User: The target is an ASCH domain-containing protein from Floricoccus: MTLILFILNIRNIHALYGLPDELVKLVVEGKKWATSSYHPAYLYENEELPTNKDVNLITDGAGNPIVIAINTYVIIQPYKEVDEKIAQAEGEGDLSLGYWRSVHQAFFENIAREMGTKFSEDDLVVTEYFKVLKVL

The starting binder is a nanobody: QVQLQESGGGLVQPGGSLRLSCAASGSKFKFKEMGWYRQTPGNQRELVATITSDGITNYADSLKGRFTISRENAENTVYLQMNSLKPEDTAIYYCKYSRPRYGSLSEDYWGQGTQVTVSS

In silico complex, binder last:
Amino acid sequence: MTLILFILNIRNIHALYGLPDELVKLVVEGKKWATSSYHPAYLYENEELPTNKDVNLITDGAGNPIVIAINTYVIIQPYKEVDEKIAQAEGEGDLSLGYWRSVHQAFFENIAREMGTKFSEDDLVVTEYFKVLKVL
Amino acid sequence: QVQLQESGGGLVQPGGSLRLSCAASGSKFKFKEMGWYRQTPGNQRELVATITSDGITNYADSLKGRFTISRENAENTVYLQMNSLKPEDTAIYYCKYSRPRYGSLSEDYWGQGTQVTVSS
């Protein structure tokens, strides 16, 4: 333990909509085990894509550590190919694909607008599947 | 790479004032949501105030009326004006930038912190 101190790839995660801690709560409760993001934004910012085996520190909105998670699988696919399995793994709303699409399309459209581009259902989406290593 | 440069901390007597500054750089996206948090030894970090690029503010209930957050968008800089300072305001004050992780989760970036000490 003491000699195996390694630097984790730590990312702070903050709830985006409504209450700051709602998404972290879903992770702690085992109701959320995936998250999706807009692939073109990574290119725009010249930022590296997430990978499997990335370890994430998930915090509340004030940065207090709550969960350590590890990516188990990363899929990159067109938005139109996202299915109900991903919507269920994201743990939001009624878990339906329709709910997932209503939220994510609006979000991705805003990102595209800021980049000066237009959202297309052919745009790639990055979905990270993860599991909890430890609740802190 | 996103960078946050904090300044303005220091030693002040009770009843005094300080103005903290945080300049953000290193992203092509707008710095839409920024804020100040503080932490004392042995305690969790707590919210002080946040401000959006369109000027919407939020304050911790206990600090309303004494602290004011503001920003200058042309310089991507947020300020925390702290008035009527009390010894209990002694803490490390951290600047935070939060942005969506191009999806529903967010990424948080933190400054290194600036010490504020209020002592008689």
């Amino acid at each position: 333990m003491t000699l195996i101190l390694f630097i984790l790839n730590i990312r702070n995660i903050h709830a985006l909509y409504g209450l700051p801690d709602e998404l972290v709560k879903l992770v702690v409760e085992g109701k959320k085990w995936a998250t999706s993001s807009y692939h073109p934004a990574y290119l725009y910012e010249n930022e590296e894509l997430p990978t499997n085996k990335d370890v994430n520190l998930i915090t509340d909105g004030a940065g207090n550590p709550i969960v350590i998670a590890i990516n188990t699988y990363v899929i990159i696919q067109p938005y139109k190919e996202v299915d109900e399995k991903i919507a269920q793994a994201e743990g939001e709303g009624d878990l339906s694909l329709g709910y997932w699409r209503s939220v994510h399309q609006a979000f991705f459209e805003n990102i595209a607008r800021e980049m000066g581009t237009k959202f297309s259902e052919d745009d790639l989406v990055v979905t990270e599947y993860f599991k909890v290593l430890k609740v802190l | 790479q996103v960078q946050l440069q904090e300044s303005g901390g220091g030693l002040v007597q009770p009843g005094g004032s300080l103005r903290l500054s945080c300049a953000a750089s290193g992203s092509k996206f707008k710095f839409k949501e920024m804020g100040w948090y503080r932490q004392t030894p042995g305690n969790q970090r707590e919210l002080v105030a946040t401000i959006t690029s369109d000027g919407i503010t939020n304050y911790a209930d206990s600090l309303k009326g004494r602290f004011t957050i503001s920003r200058e968008n042309a310089e991507n800089t947020v300020y925390l004006q702290m008035n009527s300072l009390k010894p209990e305001d002694t803490a490390i004050y951290y600047c935070k930038y939060s942005r969506p992780r191009y999806g529903s989760l967010s990424e948080d970036y933190w400054g290194q912190g600036t010490q504020v000490t209020v002592s008689s």

Where do they meet?

Advisor: Every structure and binding outcome here comes from computation, not measurement. The binder's CDR1 loop lies against target helices carrying Y44, E45, I111 and E114. Its CDR3 loop reaches target E47 and the strand residues T35 and E128, while its framework meets the target loop from G61 to N64. The site mixes acidic side chains with nonpolar patches. Each mutant is compared with the parent sequence, meaning the best design so far.

User: Binder F29 in CDR1 rests against target A41, Y44, E45, I111, E114 and M115, while S106 and D108 in CDR3 only graze the target. Would F29I, S106Q and D108Y together compromise the hold?

Advisor: Yes, the predicted hold is far weaker. Binder Q106 and Y108 both reach target G18, but I29 keeps only target Y44 and E45. Losing the ring that spans the helices may outweigh the gains, though no swap is isolated.

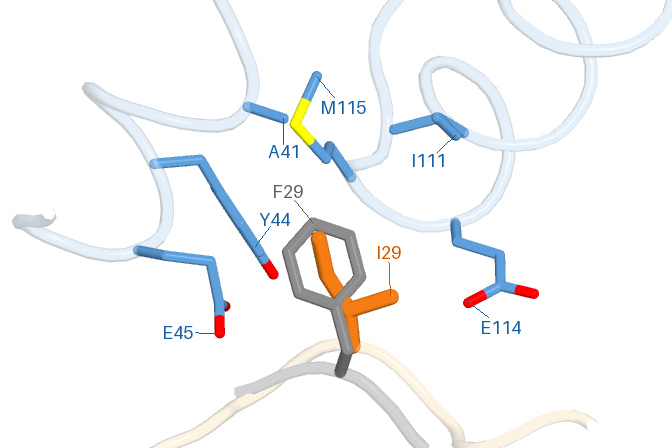
F29I beside target Y44, E45, I111 and M115, with the old side chain gray, the new one orange and target residues blue. Throughout, dashed lines are the polar contacts of just the one model drawn; the text follows the consensus of the predictions, so the two can differ.

User: Binder S27 in CDR1 hydrogen-bonds to target E45, L105 in CDR3 contacts target L23, K32 and T35, and D108 brushes target G61. Is binding enhanced by S27Y, L105V and D108H?

Advisor: No, predicted binding is greatly diminished. The mutant cannot be placed reliably on the target, so there are no contacts to explain why.

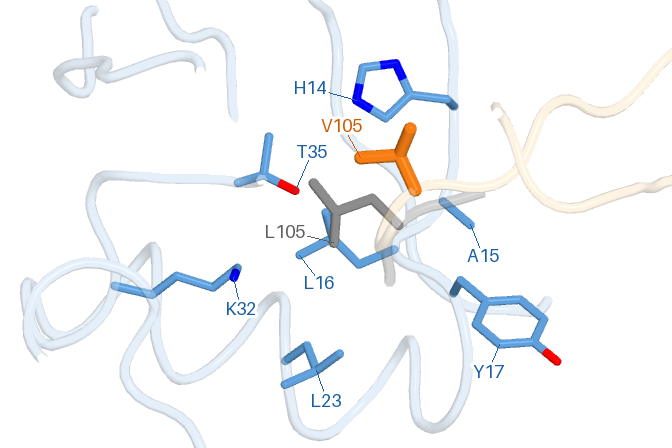
L105V with target Y17, L23, K32 and T35.

User: In CDR3, R101 forms a salt bridge with target E128, Y102 nestles among target Y38, A41, Y42 and E47, and S106 skims target A15. How would you classify R101L, Y102R and S106Y?

Advisor: Detrimental to modelled affinity. The binder shifts, with R102 taking over the bridge to target E128 and L101 settling against target A41, Y42 and E47. Leucine may be a poor substitute there, since it lacks tyrosine's hydrogen-bonding hydroxyl.

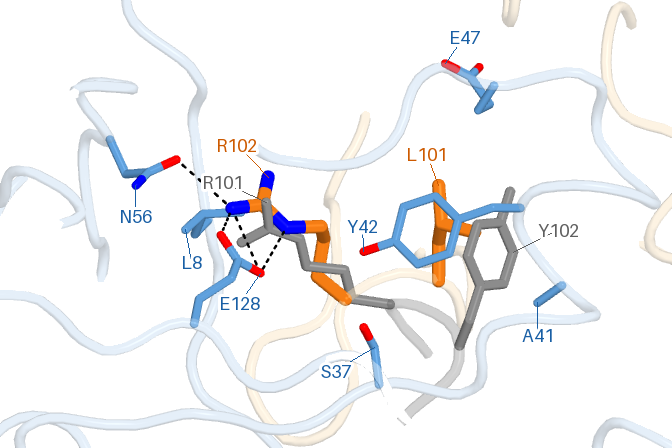
Y102R and R101L near target Y42, E47 and E128, with the old binder overlaid on the new pose.

User: Binder S27 bonds to target E45 and R101 to target E128, while S98 in CDR3 has no lasting contact. Is the S27G, S98D, R101K mutant a weaker or stronger partner?

Advisor: Much weaker, the prediction suggests. Both bonds disappear, K101 leans on target Y42, and D98 hardly reaches target Y17. Lysine keeps the charge but may lack the reach of arginine.

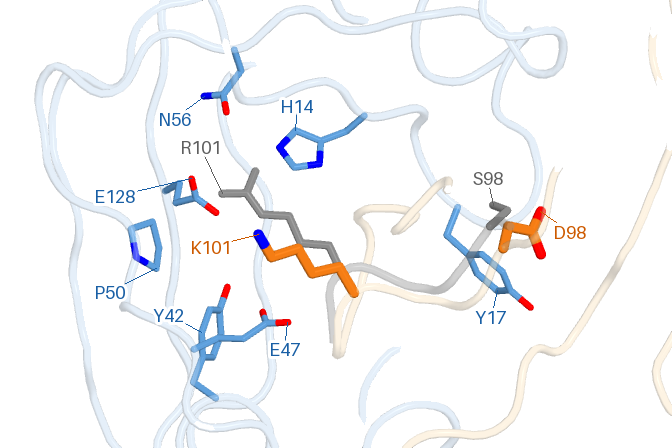
R101K and S98D with target Y17, Y42, E47 and E128.

User: Binder R99 in CDR3 pairs with target E45 and E47. Does R99N reduce the hold when joined by Y102H, beside target Y42, and S106Q, near target A15?

Advisor: Yes, the computed hold drops sharply. In a shifted pose, N99 has no stable partner and H102 keeps only a hydrogen bond to target E47. New backbone bonds from Q106 to target H14 and A15 apparently cannot replace the lost charge pairing and aromatic packing.

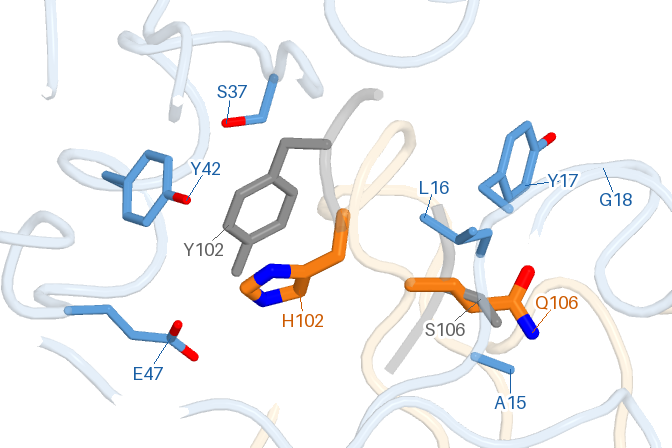
Y102H and S106Q with target A15, Y17, Y42 and E47.

User: S98T, R101Q and S106N change the binder's bridge partner for target E128 and two serines with little or no contact. Are they a help, a hindrance or neither?

Advisor: A predicted hindrance. Binder T98 stays unengaged, Q101 grazes target I111, and N106 grazes target I13 and H14. Removing a positive charge from this acidic site is a plausible cost.

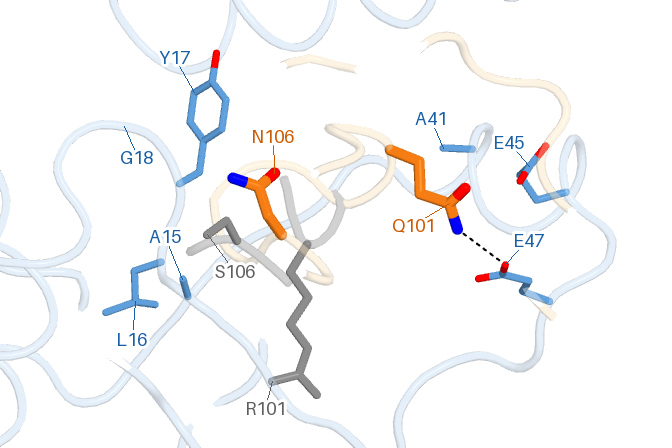
R101Q and S106N near target Y17, E45 and E47, with the old binder overlaid on the new pose.

User: Would S27L alone, replacing the serine bonded to target E45, compromise the hold?

Advisor: Yes, it is expected to loosen. Leucine's side chain cannot hydrogen-bond and finds no steady contact. The pose moves, and neighbouring binder K28 leaves target Y44, although it gains a salt bridge to target E45. The serine may help position CDR1.

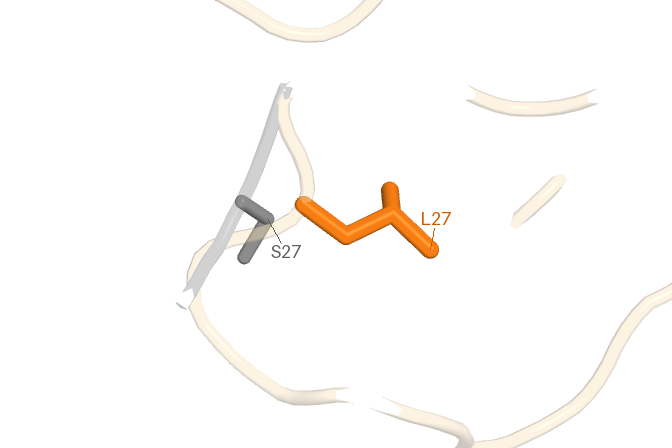
S27L, with the old binder overlaid on the new pose.

User: Binder D108 sits at the fringe of target T59, D60 and G61. Does D108E enhance binding?

Advisor: No, modelled binding is diminished. The longer side chain reaches target A15, and binder L105 trades target L23 for H14. These contacts do not clearly explain the decline.

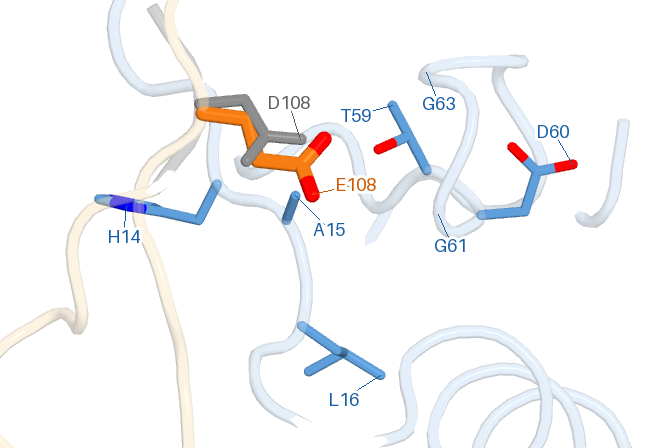
D108E with target A15, T59, D60 and G61.

User: Binder Y102 lies against target Y38, A41 and Y42 and hydrogen-bonds to target E47. Is Y102G enhancing, neutral or detrimental?

Advisor: Strongly detrimental to predicted affinity. Glycine retains only the backbone bond to target Y38. This lone swap suggests that the tyrosine side chain matters, though glycine may also make the loop too flexible.

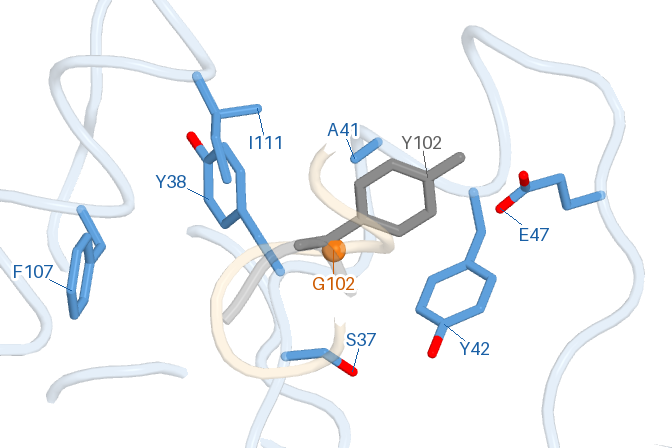
Y102G with target Y38, A41, Y42 and E47.

User: S27N puts another polar residue in place of the serine bonded to target E45. Does that make a weaker or stronger partner?

Advisor: A far weaker one, as modelled. Binder N27 scarcely meets target E45, and R101 switches from target E128 to E47. Polarity alone seems insufficient, and serine's short reach may be what fits.

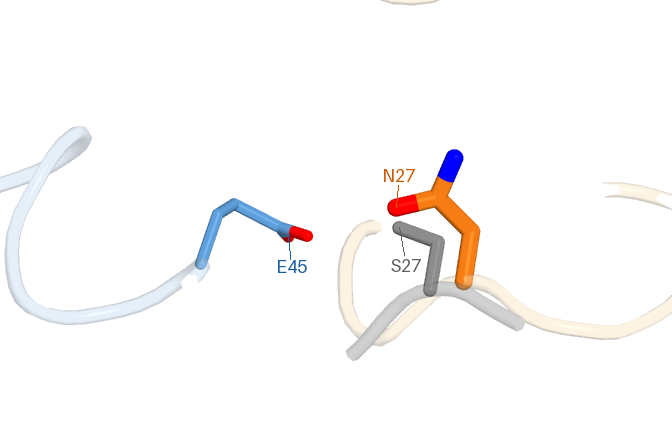
S27N beside target E45.

User: Binder K96, at the base of CDR3, hydrogen-bonds to the backbone of target G61. Does K96L reduce the hold?

Advisor: Yes, the predicted hold is reduced. L96 makes no lasting contact, and binder K32 loses its salt bridge to target E114. The lysine's amino group probably helps tether the target loop, which a hydrocarbon cannot do in the same way.

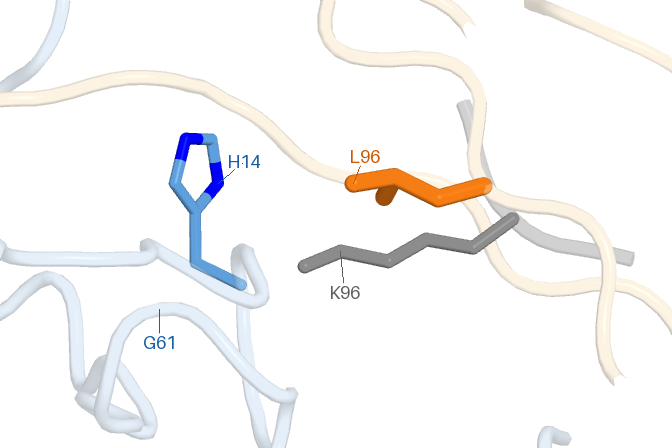
K96L with target H14 and G61.

User: Binder K28 grips target Y44 and E45, F29 spans the target helices, and R101 pairs with target E128. What is your verdict on K28L, F29K and R101Y?

Advisor: A major hindrance to computed binding. The binder moves and L28 disengages, while K29 pairs with target E45 and Y101 bonds to target E47. Binder S27, K30 and K32 also lose their bonds, so broad disruption of CDR1 is a likely cause.

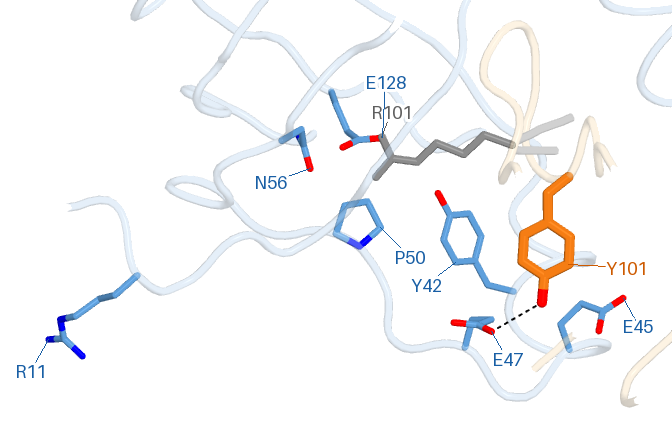
R101Y with target Y42, E47 and E128.

User: In CDR3, P100 has no steady partner, R101 bridges to target E128, and E107 sits near the like-charged target E47. Would P100G, R101D and E107N compromise the hold?

Advisor: Yes, it is predicted to weaken. G100 remains free, D101 meets target F107 and N107 meets target Y17. Any relief of repulsion may be outweighed by the reversed charge at 101 and a floppier loop.

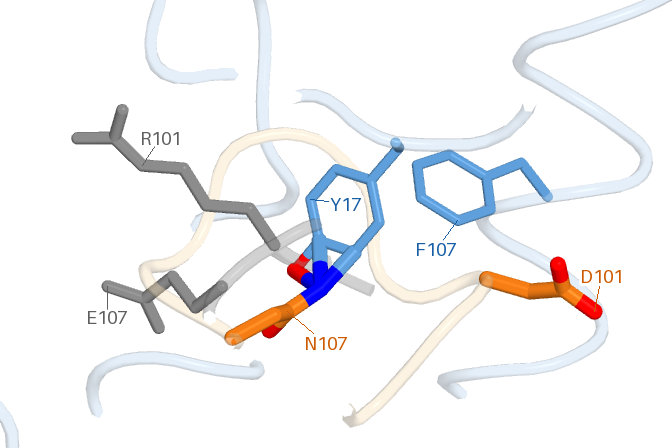
R101D and E107N near target Y17 and F107, with the old binder overlaid on the new pose.

User: Binder R99 forms salt bridges with target E45 and E47. Is binding enhanced by R99Q alone?

Advisor: No, computed binding falls steeply. Q99 finds no stable contact, and binder Y102 comes away from target Y38. As with asparagine earlier, a neutral amide seems unable to replace the positive charge between these glutamates.

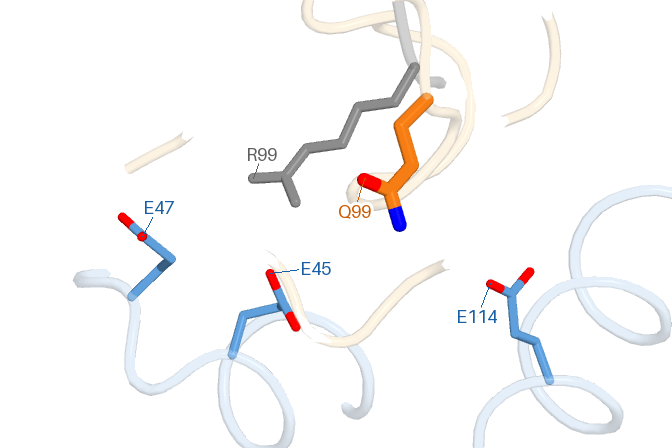
R99Q with target E45, E47 and E114.

User: Binder G103 in CDR3 only brushes target S36, S37, F107, F108 and I111. How would you classify G103P?

Advisor: Enhancing for predicted affinity, so this mutant becomes the parent sequence. P103 sits against target V103, H104 and F107. Its ring probably fills space against this helix and stiffens the loop, outweighing the lost salt bridges to target E114 and E128.

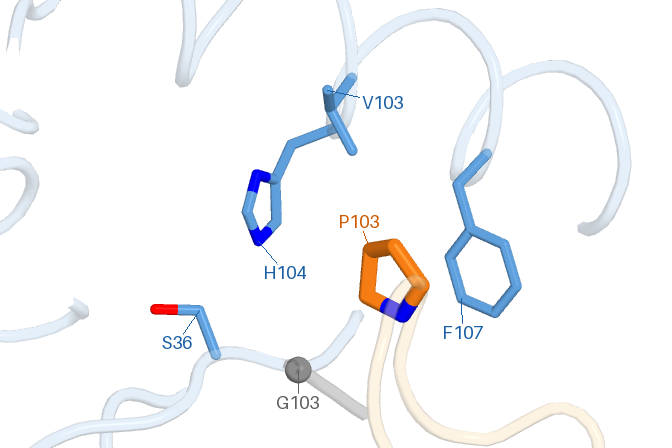
G103P near target V103, H104 and F107, with the old binder overlaid on the new pose.

User: In this parent sequence, S27 still bonds to target E45. Is the S27F mutant a weaker or stronger partner?

Advisor: Weaker, by prediction. F27 merely skims target E45, binder K28 loses its bond to target Y44, and F29 leaves target A41 and Y44. The bulky ring appears to unsettle CDR1, despite new salt bridges from binder K32.

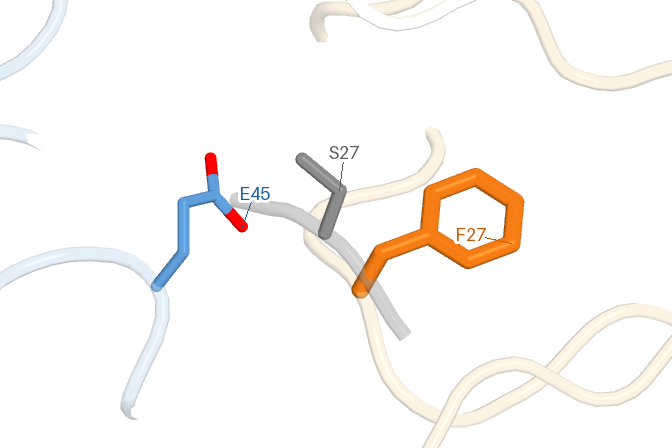
S27F beside target E45.

User: Binder K28 holds target Y44 and E45, L105 now touches target Y17 and K32, and E107 grazes target A15 and L16. Do K28R, L105W and E107R reduce the hold?

Advisor: No, the modelled hold becomes firmer, and all three join the parent sequence. R28 preserves the lysine's contacts, W105 spreads across target L19, K32, T35, I58 and F130, and R107 rests on target A15 and Y17. Wider nonpolar packing and a better charge match could both contribute, but no single swap can be credited.

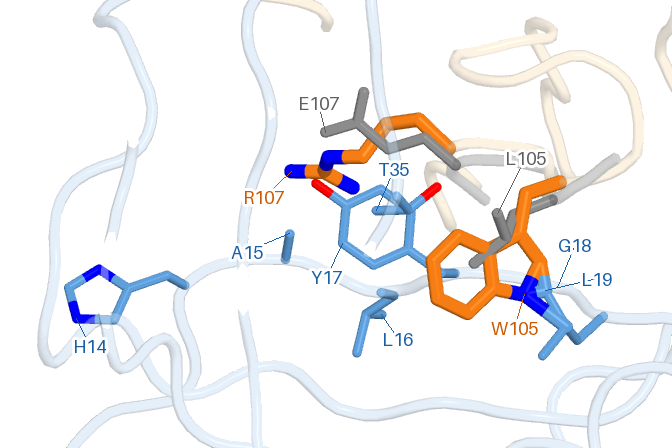
L105W and E107R with target A15, Y17, L19 and T35.

User: Binder R28 lies along target Y44, bonds to that residue's backbone, and uses its own backbone to bond to target E45. Is R28D a help, a hindrance or neither?

Advisor: A large hindrance to predicted binding. The pose shifts, D28 has no steady partner, and binder S27 and F29 lose contacts with target E45. A short acidic side chain probably cannot reach as arginine does and may be repelled by that glutamate.

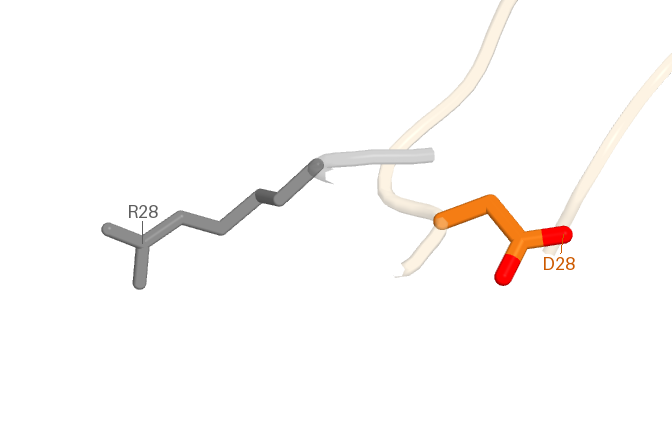
R28D, with the old binder overlaid on the new pose.

User: Which design is best overall?

Advisor: The one carrying K28R, G103P, L105W and E107R: QVQLQESGGGLVQPGGSLRLSCAASGSRFKFKEMGWYRQTPGNQRELVATITSDGITNYADSLKGRFTISRENAENTVYLQMNSLKPEDTAIYYCKYSRPRYPSWSRDYWGQGTQVTVSS

It is predicted to bind far better than the starting nanobody, and its interface is modelled with confidence.

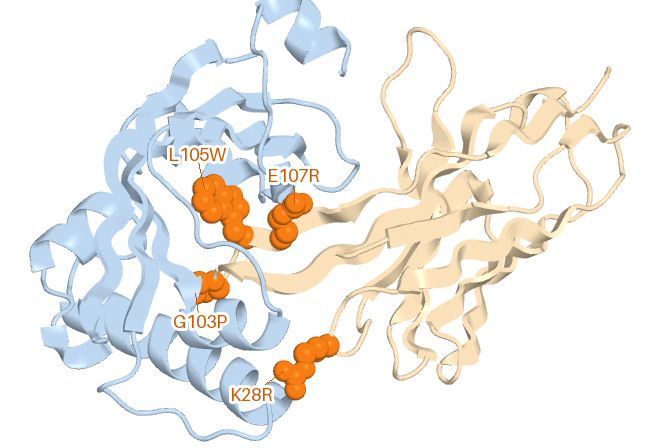
The whole final complex, with the target pale blue, the binder pale orange and the side chains that differ from the start as orange spheres.

User: What does this target want from a binder?

Advisor: In CDR1, the predictions favor serine at 27 for target E45, a long positive side chain at 28 along target Y44, and phenylalanine at 29 across the helices, though 29 changes only alongside other swaps.

In CDR3, they favor lysine at 96 for the target G61 backbone, arginine at 99 near target E47, tyrosine at 102 for packing and hydrogen bonding, and proline at 103 against target V103, H104 and F107. Combined swaps also support arginine at 101 and 107, and tryptophan at 105 against target L19, I58 and F130.

They disfavor replacing binder S27, placing an acid at 28, neutralizing R99 or stripping away the aromatic rings. Even a conservative swap such as D108E can lower predicted affinity. Overall, they favor keeping positive charges facing the target's glutamates while adding nonpolar packing from CDR3.